# Tuning a nanobody against a DUF995 protein

The target is a DUF995 domain-containing protein from Alphaproteobacteria: MRFHFKSFAMLTMLVGSFTACCSAVNALEINAKNTAGILTAITDKKLINDKGYIILKSDGKIEGMSDGKSVTGDWSEKDGFYCRSMAVGDGRVDIDCQIILNTDDGLIFHRHKGAGRKVGPYKAQ

The starting binder is a nanobody (VHH) of 126 residues: DVQLVESGGGLVQAGGSLRLSCAASGFTFSDADMYWGRQAPGKGREWVSGIRRGGDKTAYASSVKGRFTISRDNAKNTLYLQMNNLKPEDTALYYCVKADGYSPNLNPHIEFFDYWGQGTQVTVSS

Predicted complex (target, then binder):
């Protein structure tokens, strides 16, 4: 009886430790402030928002999910910009080059080389 | 410089009507599919309606179909949304979106596009 309660408490601590481990992977700490450095830090990491996630893969591909629709695409770093095109479900999103801002609330994508809208935040994992 | 300026919002009683306009500049309007989106208080952005660049195809979210009509005047570079039989659930900031891609069924994920207007507020009182 007392051993099983202590074993359950140990299991609860392990579940708590597992929860803490899951919480520890909530957000990747990113020190880089320019787009090129940010891209290096987030390549192959999950970028998560309230709609789903994207991954900028090291092979130059994009994969993800947004509002239950698959995201695929291509990305590159060009002249200090994050450039990408995507297919979202059966639709397409034209190539656009962007600045990535590293803020306290997460990553902000500043579209059209900084002349467009800001989108985000995304948390990297 | 792409600019999208919405107008025509306001306060209206349930069952009423409003017509929204979006004045577009800085691009060839007749070459772009156009969309209306909305954002209700405390909620995410949602797609409302879309129209093909030639005006020959339209699409609507199920919540507005039969009540809202999207149209465009390519000679005036203007997008419209006629909203009839308005409900309190239609209360939102309404914004127009220039396509930055292609959607066969005019139901894109507009959050991935670069060009949105600032929006016009629609408030439907019960």
């Amino acid at each position: 009886m007392r051993f099983h309660f202590k074993s359950f408490a140990m299991l609860t601590m392990l579940v708590g430790s597992f929860t803490a481990c899951c919480s520890a992977v909530n957000a990747l700490e990113i020190n880089a402030k320019n787009t090129a450095g940010i891209l290096t830090a987030i390549t192959d990491k999950k970028l998560i928002n309230d709609k789903g996630y994207i991954i900028l893969k090291s092979d130059g591909k994009i994969e993800g999910m947004s509002d239950g629709k698959s995201v695929t695409g291509d990305w590159s770093e060009k002249d200090g910009f994050y450039c990408r095109s995507m297919a979202v479900g059966d639709g397409r999103v034209d190539i656009d080059c962007q600045i990535i801002l590293n803020t306290d609330d997460g990553l902000i994508f500043h579209r059209h080389k900084g002349a467009g809208r800001k989108v985000g935040p995304y948390k990297a994992q | 410089d792409v600019q999208l300026v919405e107008s025509g919002g306001g306060l209206v009683q349930a069952g009423g009507s409003l017509r929204l306009s979006c004045a577009a500049s800085g691009f060839t309007f007749s070459d772009a599919d156009m969309y209306w989106g909305r954002q209700a208080p405390g909620k995410g952005r949602e797609w409302v309606s879309g129209i093909r660049r030639g005006g020959d195809k339209t699409a609507y979210a199920s919540s507005v179909k039969g009540r809202f009509t999207i149209s465009r005047d390519n000679a005036k570079n203007t997008l419209y949304l006629q909203m009839n039989n308005l409900k309190p659930e239609d209360t939102a900031l309404y914004y127009c979106v220039k396509a930055d891609g292609y959607s066969p069924n005019l139901n894109p994920h507009i959050e991935f596009f670069d060009y949105w207007g600032q929006g016009t507020q629609v408030t439907v009182s019960s």

The target site combines strands and loops. It offers hydrophobic side chains at Met86, Val88 and Val93, along with polar and charged ones such as Ser66, Asp90, Arg92, Asp94, Arg111, His112 and Arg117. The nanobody engages it mainly through CDR3, its third binding loop.

All structures and binding changes described here are computational predictions, not experimental observations. Each candidate is made from, and compared with, the incumbent, meaning the best design so far.

## Gly101 to Ala

Gly101, in the binder's CDR3, only grazes target Arg92, Val93 and Asp94. What does adding a methyl group do here?

Result: Predicted affinity is far lower, and no reliable binding pose emerges. The loop may need glycine's small size or backbone freedom, though the contacts alone do not show this.

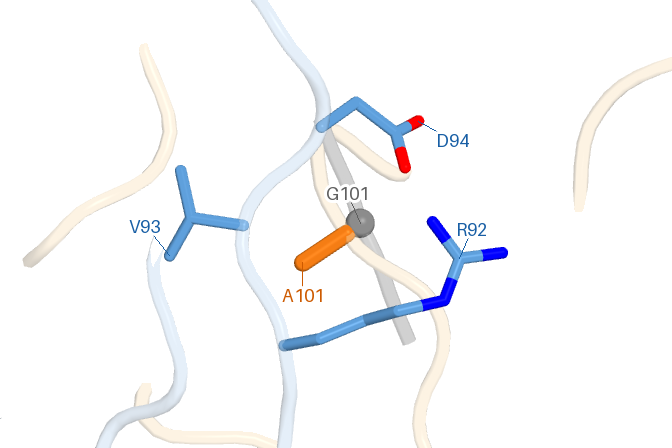
Gly101 to Ala, with the old residue in gray, the new side chain in orange and target Arg92, Val93 and Asp94 in blue. Throughout, dashed lines are the polar contacts of just the one model drawn; the text goes by what most predictions agree on, which may be fewer bonds.

## Phe113 to Leu

Phe113 of CDR3 rests against target Val93 and has a backbone hydrogen bond with target Arg111. Can leucine, hydrophobic but not aromatic, take its place?

Result: The mutation is predicted to be damaging, and the binder's placement is uncertain. Hydrophobicity alone seems insufficient, so the ring's size or flat shape may matter.

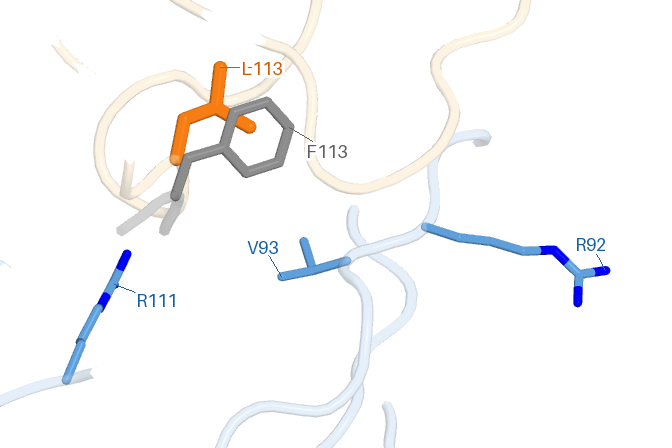
Phe113 to Leu, with target Arg92, Val93 and Arg111.

## Asn107 to Trp

CDR3 residue Asn107 makes only glancing contact with target Lys69. How does the much larger tryptophan fare?

Result: This candidate is expected to be a weaker binder and has no dependable pose. The old contact explains little, but a bulky ring might disturb the loop.

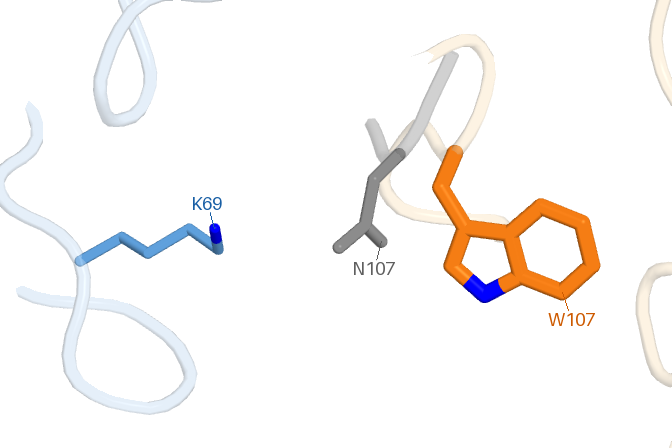
Asn107 to Trp, with target Lys69.

## Tyr102 to Glu

Tyr102 in CDR3 forms a backbone-to-backbone hydrogen bond with target Arg92. What happens with a negative charge beside that arginine?

Result: The candidate is far inferior by the score and cannot be placed with confidence. Target Asp90 and Asp94 flank the arginine and may repel glutamate, and losing the ring could add to the cost.

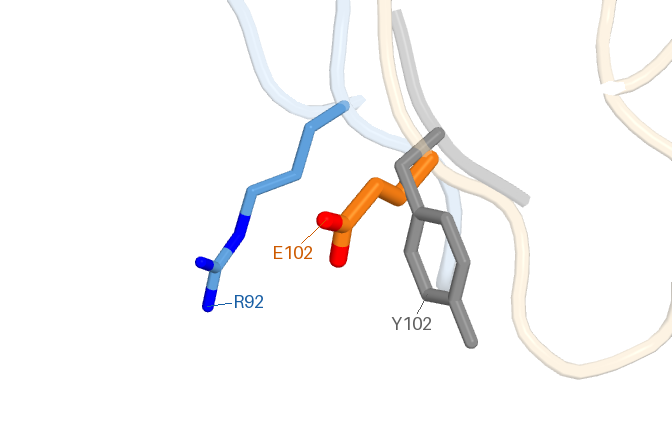
Tyr102 to Glu, with target Arg92.

## Glu111 to Asp

Binder Glu111, in CDR3, has a backbone hydrogen bond with target Arg111. Aspartate keeps the charge but is one carbon shorter. Does that matter?

Result: Predicted affinity is lower and the pose is unresolved, so the starting design remains the incumbent. The side chain's reach may count, although a backbone contact cannot explain why.

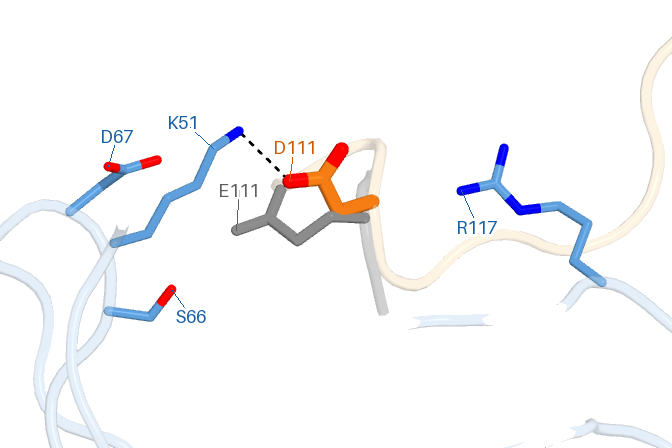
Glu111 to Asp, with target Lys51, Ser66, Asp67 and Arg117.

## Phe113 to Tyr

Binder Phe113 lies against target Val93 and bonds through the backbone to target Arg111. What follows from adding a hydroxyl to its ring?

Result: The mutation is predicted to be advantageous, and this candidate becomes the incumbent. The pose shifts, and Tyr113 exchanges the old contacts for a backbone hydrogen bond with target Arg117.

Elsewhere in the binder, Asp100 gains a salt bridge with target Arg111, Ile110 gains a backbone hydrogen bond with target Arg117, and Glu111 settles against target Met86. Binder framework residue Arg45 no longer sits near the similarly charged target Arg117. In exchange, Asp100 loses its backbone pairing with target Asp94, and binder Phe112 leaves Met86. The benefit probably comes from this broader rearrangement, since the hydroxyl has no evident partner on the target.

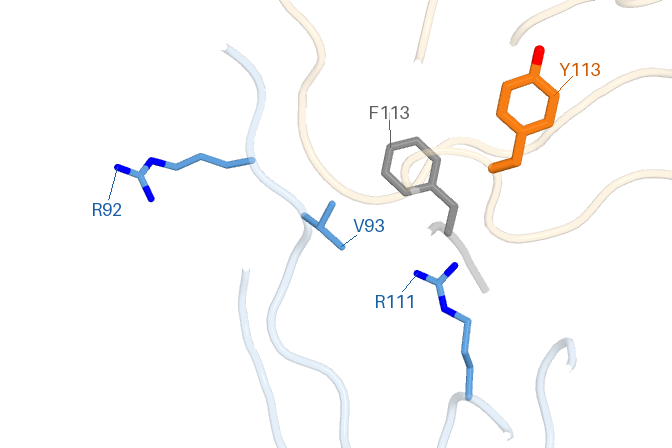
Phe113 to Tyr, with target Arg92, Val93 and Arg111.

## Asp114 to Gln

In the incumbent, which now carries Tyr113, CDR3 residue Asp114 touches target His112 and hydrogen bonds to it. Can a longer, neutral amide do that job?

Result: A much weaker binder is expected, with no trustworthy pose. Aspartate's short reach or negative charge may suit this spot, where target His112 adjoins the positive Arg111.

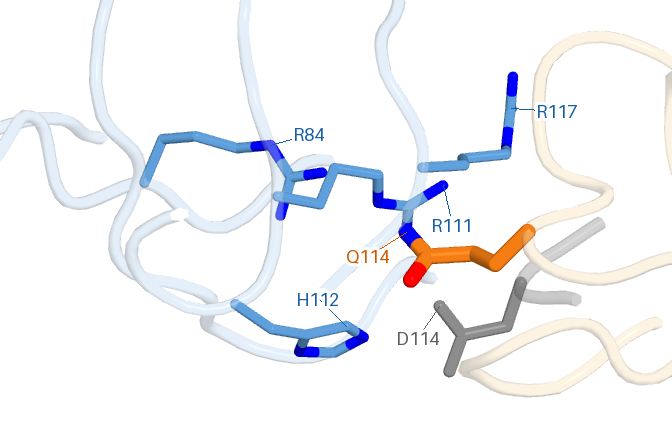
Asp114 to Gln laid onto the incumbent's pose, with target Arg84, Arg111, His112 and Arg117.

## Pro104 to Lys

Pro104 of CDR3 leans on target Asp90. How does a positively charged lysine compare beside this acid?

Result: Predicted affinity is lower. Lys104 keeps no lasting contact with the target, so the opposite charges yield no stable salt bridge. Proline's rigidity may be what holds this stretch against Asp90.

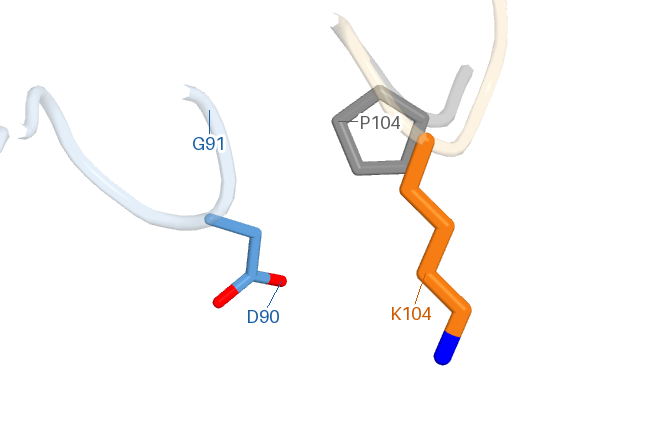
Pro104 to Lys, with target Asp90 and Gly91.

## Pro104 to Gln

Glutamine is uncharged and can donate hydrogen bonds. What if it replaces binder Pro104 against target Asp90?

Result: This candidate is inferior by the score, and its pose is uncertain. Two flexible replacements falling short suggests that proline helps shape the loop.

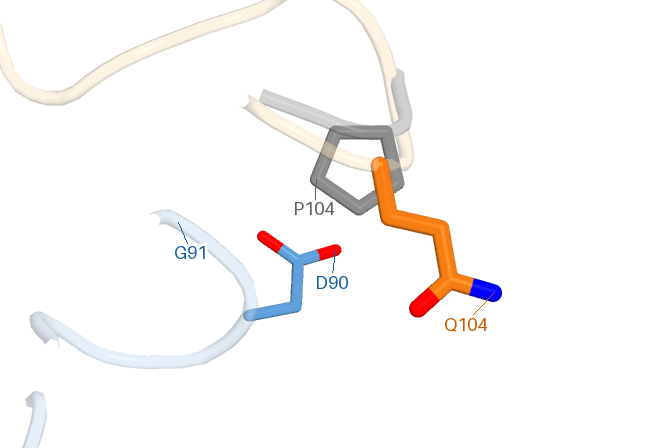
Pro104 to Gln, with target Asp90 and Gly91.

## His109 to Asn

His109 in CDR3 hydrogen bonds to target Ser66 and nestles against Ser66, Asp67 and Val88. Can the smaller, still polar asparagine stand in?

Result: The mutation is predicted to be highly damaging, leaving no convincing pose. Asparagine may fail to reproduce histidine's contacts while offering nothing in return.

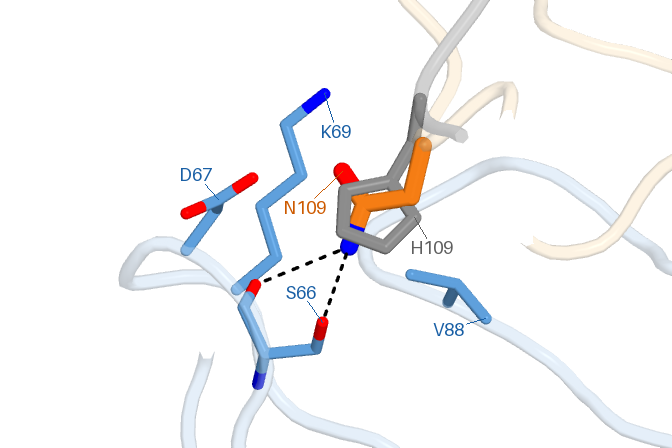
His109 to Asn, with target Ser66, Asp67, Lys69 and Val88.

## Tyr102 to Leu

Binder Tyr102 pairs its backbone with that of target Arg92. Does a change to leucine make a difference?

Result: A weaker binder is expected, even though Leu102 keeps the backbone bond. The contacts do not explain the loss. Since glutamate also falls short here, tyrosine's ring may help support the loop.

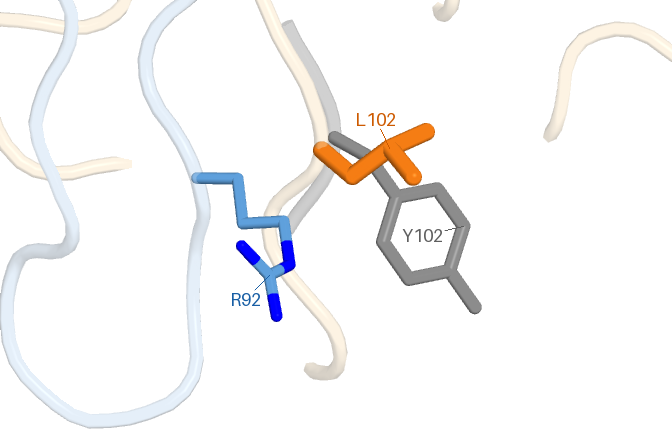
Tyr102 to Leu, with target Arg92.

## Asp114 to Trp

Binder Asp114 sits against target His112 and shares a hydrogen bond with it. Tryptophan can stack on histidine rings, so how does it fare here?

Result: Predicted affinity is far lower, and the binder finds no reliable placement. Both glutamine and tryptophan add bulk and remove the charge, which points to a preference for a small acid without separating the two properties.

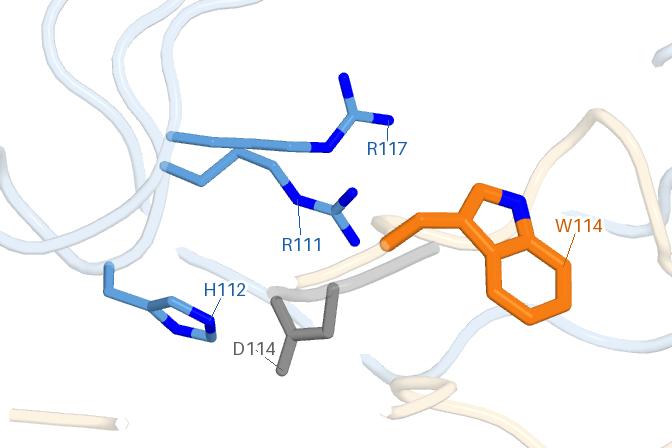
Asp114 to Trp laid onto the incumbent's pose, with target Arg111, His112 and Arg117.

## Glu111 to Asp alongside Tyr113

In the shifted pose, binder Glu111 lies across target Met86 and Val88. What does shortening it do in this setting?

Result: The mutation is again predicted to be damaging. Asp111 touches target Lys51, forms a salt bridge with it and makes a backbone hydrogen bond with target Arg117. Binder Tyr102 and Phe112 gain packing against target Arg92 and Met86, respectively, while binder His109 moves its hydrogen bond from target Ser66 to Asp67.

Meanwhile, binder Ile110 loses its backbone bond to Arg117, and Phe112 leaves target Gly91. The new contacts apparently do not make up for these losses and for glutamate's reach over the hydrophobic patch.

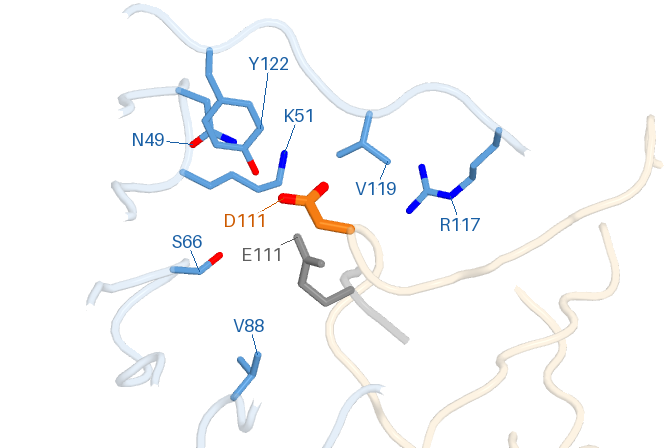
Glu111 to Asp, with target residues including Lys51, Ser66, Val88 and Arg117.

## His109 to Ser and Ile110 to Asn

Binder His109 hydrogen bonds to target Ser66 and also touches Asp67 and Val88. Its CDR3 neighbor Ile110 has a backbone hydrogen bond with target Arg117. What happens when the first shrinks and the second turns polar?

Result: Predicted affinity is higher, and both mutations join Tyr113 in the incumbent. Ser109 only brushes target Asp67, Lys69 and Val88. Asn110 keeps the backbone bond to Arg117 and adds a side-chain hydrogen bond to it, while binder Glu111 now bonds to Ser66.

These new bonds may compensate for the missing histidine in a way that His109 to Asn does not. Because the mutations arrive together, neither can be credited alone.

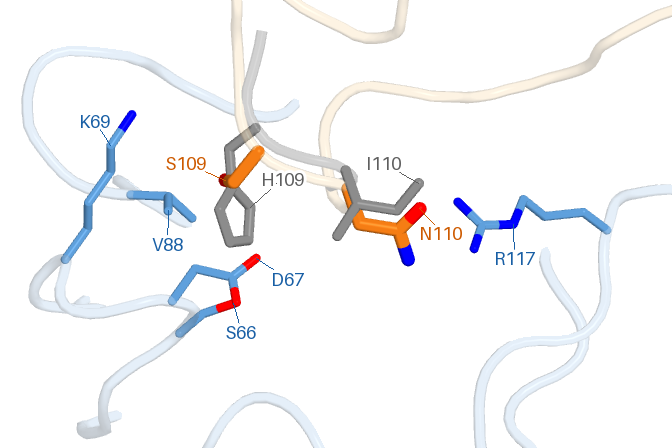
His109 to Ser and Ile110 to Asn, with target Ser66, Asp67, Lys69, Val88 and Arg117.

## Phe112 to Gln

Phe112 of CDR3 presses against target Val88, Gly91, Arg92 and Val93. What comes of trading its aromatic ring for a polar amide?

Result: This candidate is expected to be a much stronger binder and becomes the incumbent. Gln112 hydrogen bonds to the backbone of target Arg92. Binder Ser109 now rests on target Val88 and binder Asn110 on target Lys51, although binder Asp114 loses a salt bridge with target Arg111.

An available backbone group on a strand may be better served by an amide than by a ring. The slimmer side chain may also let its neighbors settle closer.

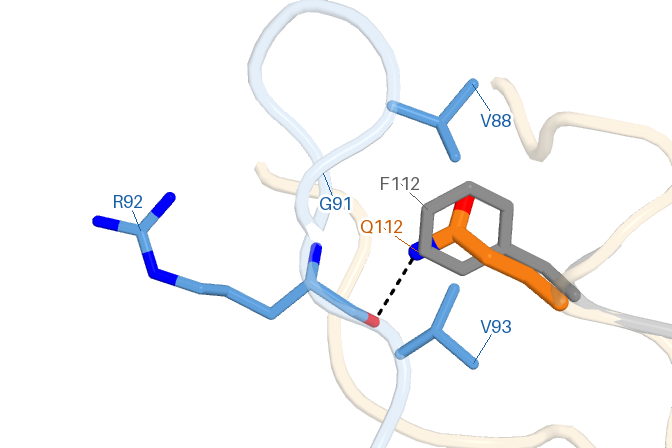
Phe112 to Gln, with target Val88, Gly91, Arg92 and Val93.

## What this target wants from a binder

The best design overall carries His109 to Ser, Ile110 to Asn, Phe112 to Gln and Phe113 to Tyr. Its predicted affinity is far higher than the starting design's, and its interface is modelled with confidence.

Its sequence is: DVQLVESGGGLVQAGGSLRLSCAASGFTFSDADMYWGRQAPGKGREWVSGIRRGGDKTAYASSVKGRFTISRDNAKNTLYLQMNNLKPEDTALYYCVKADGYSPNLNPSNEQYDYWGQGTQVTVSS

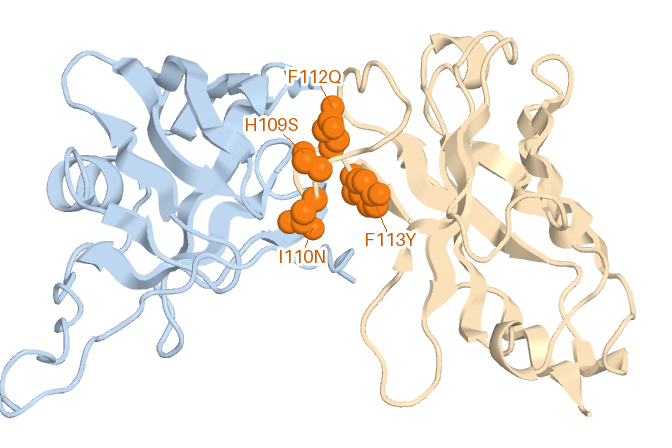
The whole final complex, with the target in pale blue, the binder in pale orange and side chains that differ from the start as orange spheres.

The predictions favor a CDR3 that meets the target's strands with well-placed hydrogen bonds. At its center, they favor the amide of Gln112 for the backbone of target Arg92, and the long acid Glu111 for target Ser66, Met86 and Val88. They also favor tyrosine at binder position 113 and the small polar pair Ser109 and Asn110, which together reach target Val88, Lys51 and Arg117.

Around that center, the preferred binder residues are a short acid at 114 for target His112, glycine at 101 beside target Asp94, tyrosine at 102 along target Arg92, and proline at 104 against target Asp90. Binder Asp100, Tyr115 and framework Trp116 contact target Arg111, His112 and Arg117, respectively, but no candidate tests them.

The predictions disfavor enlarging binder Gly101 or Asp114, shortening Glu111, making Pro104 flexible, removing the ring at 102 or 113, and introducing tryptophan at 107 or asparagine alone at 109. They give no support to adding a charge simply because the opposite charge lies nearby on the target.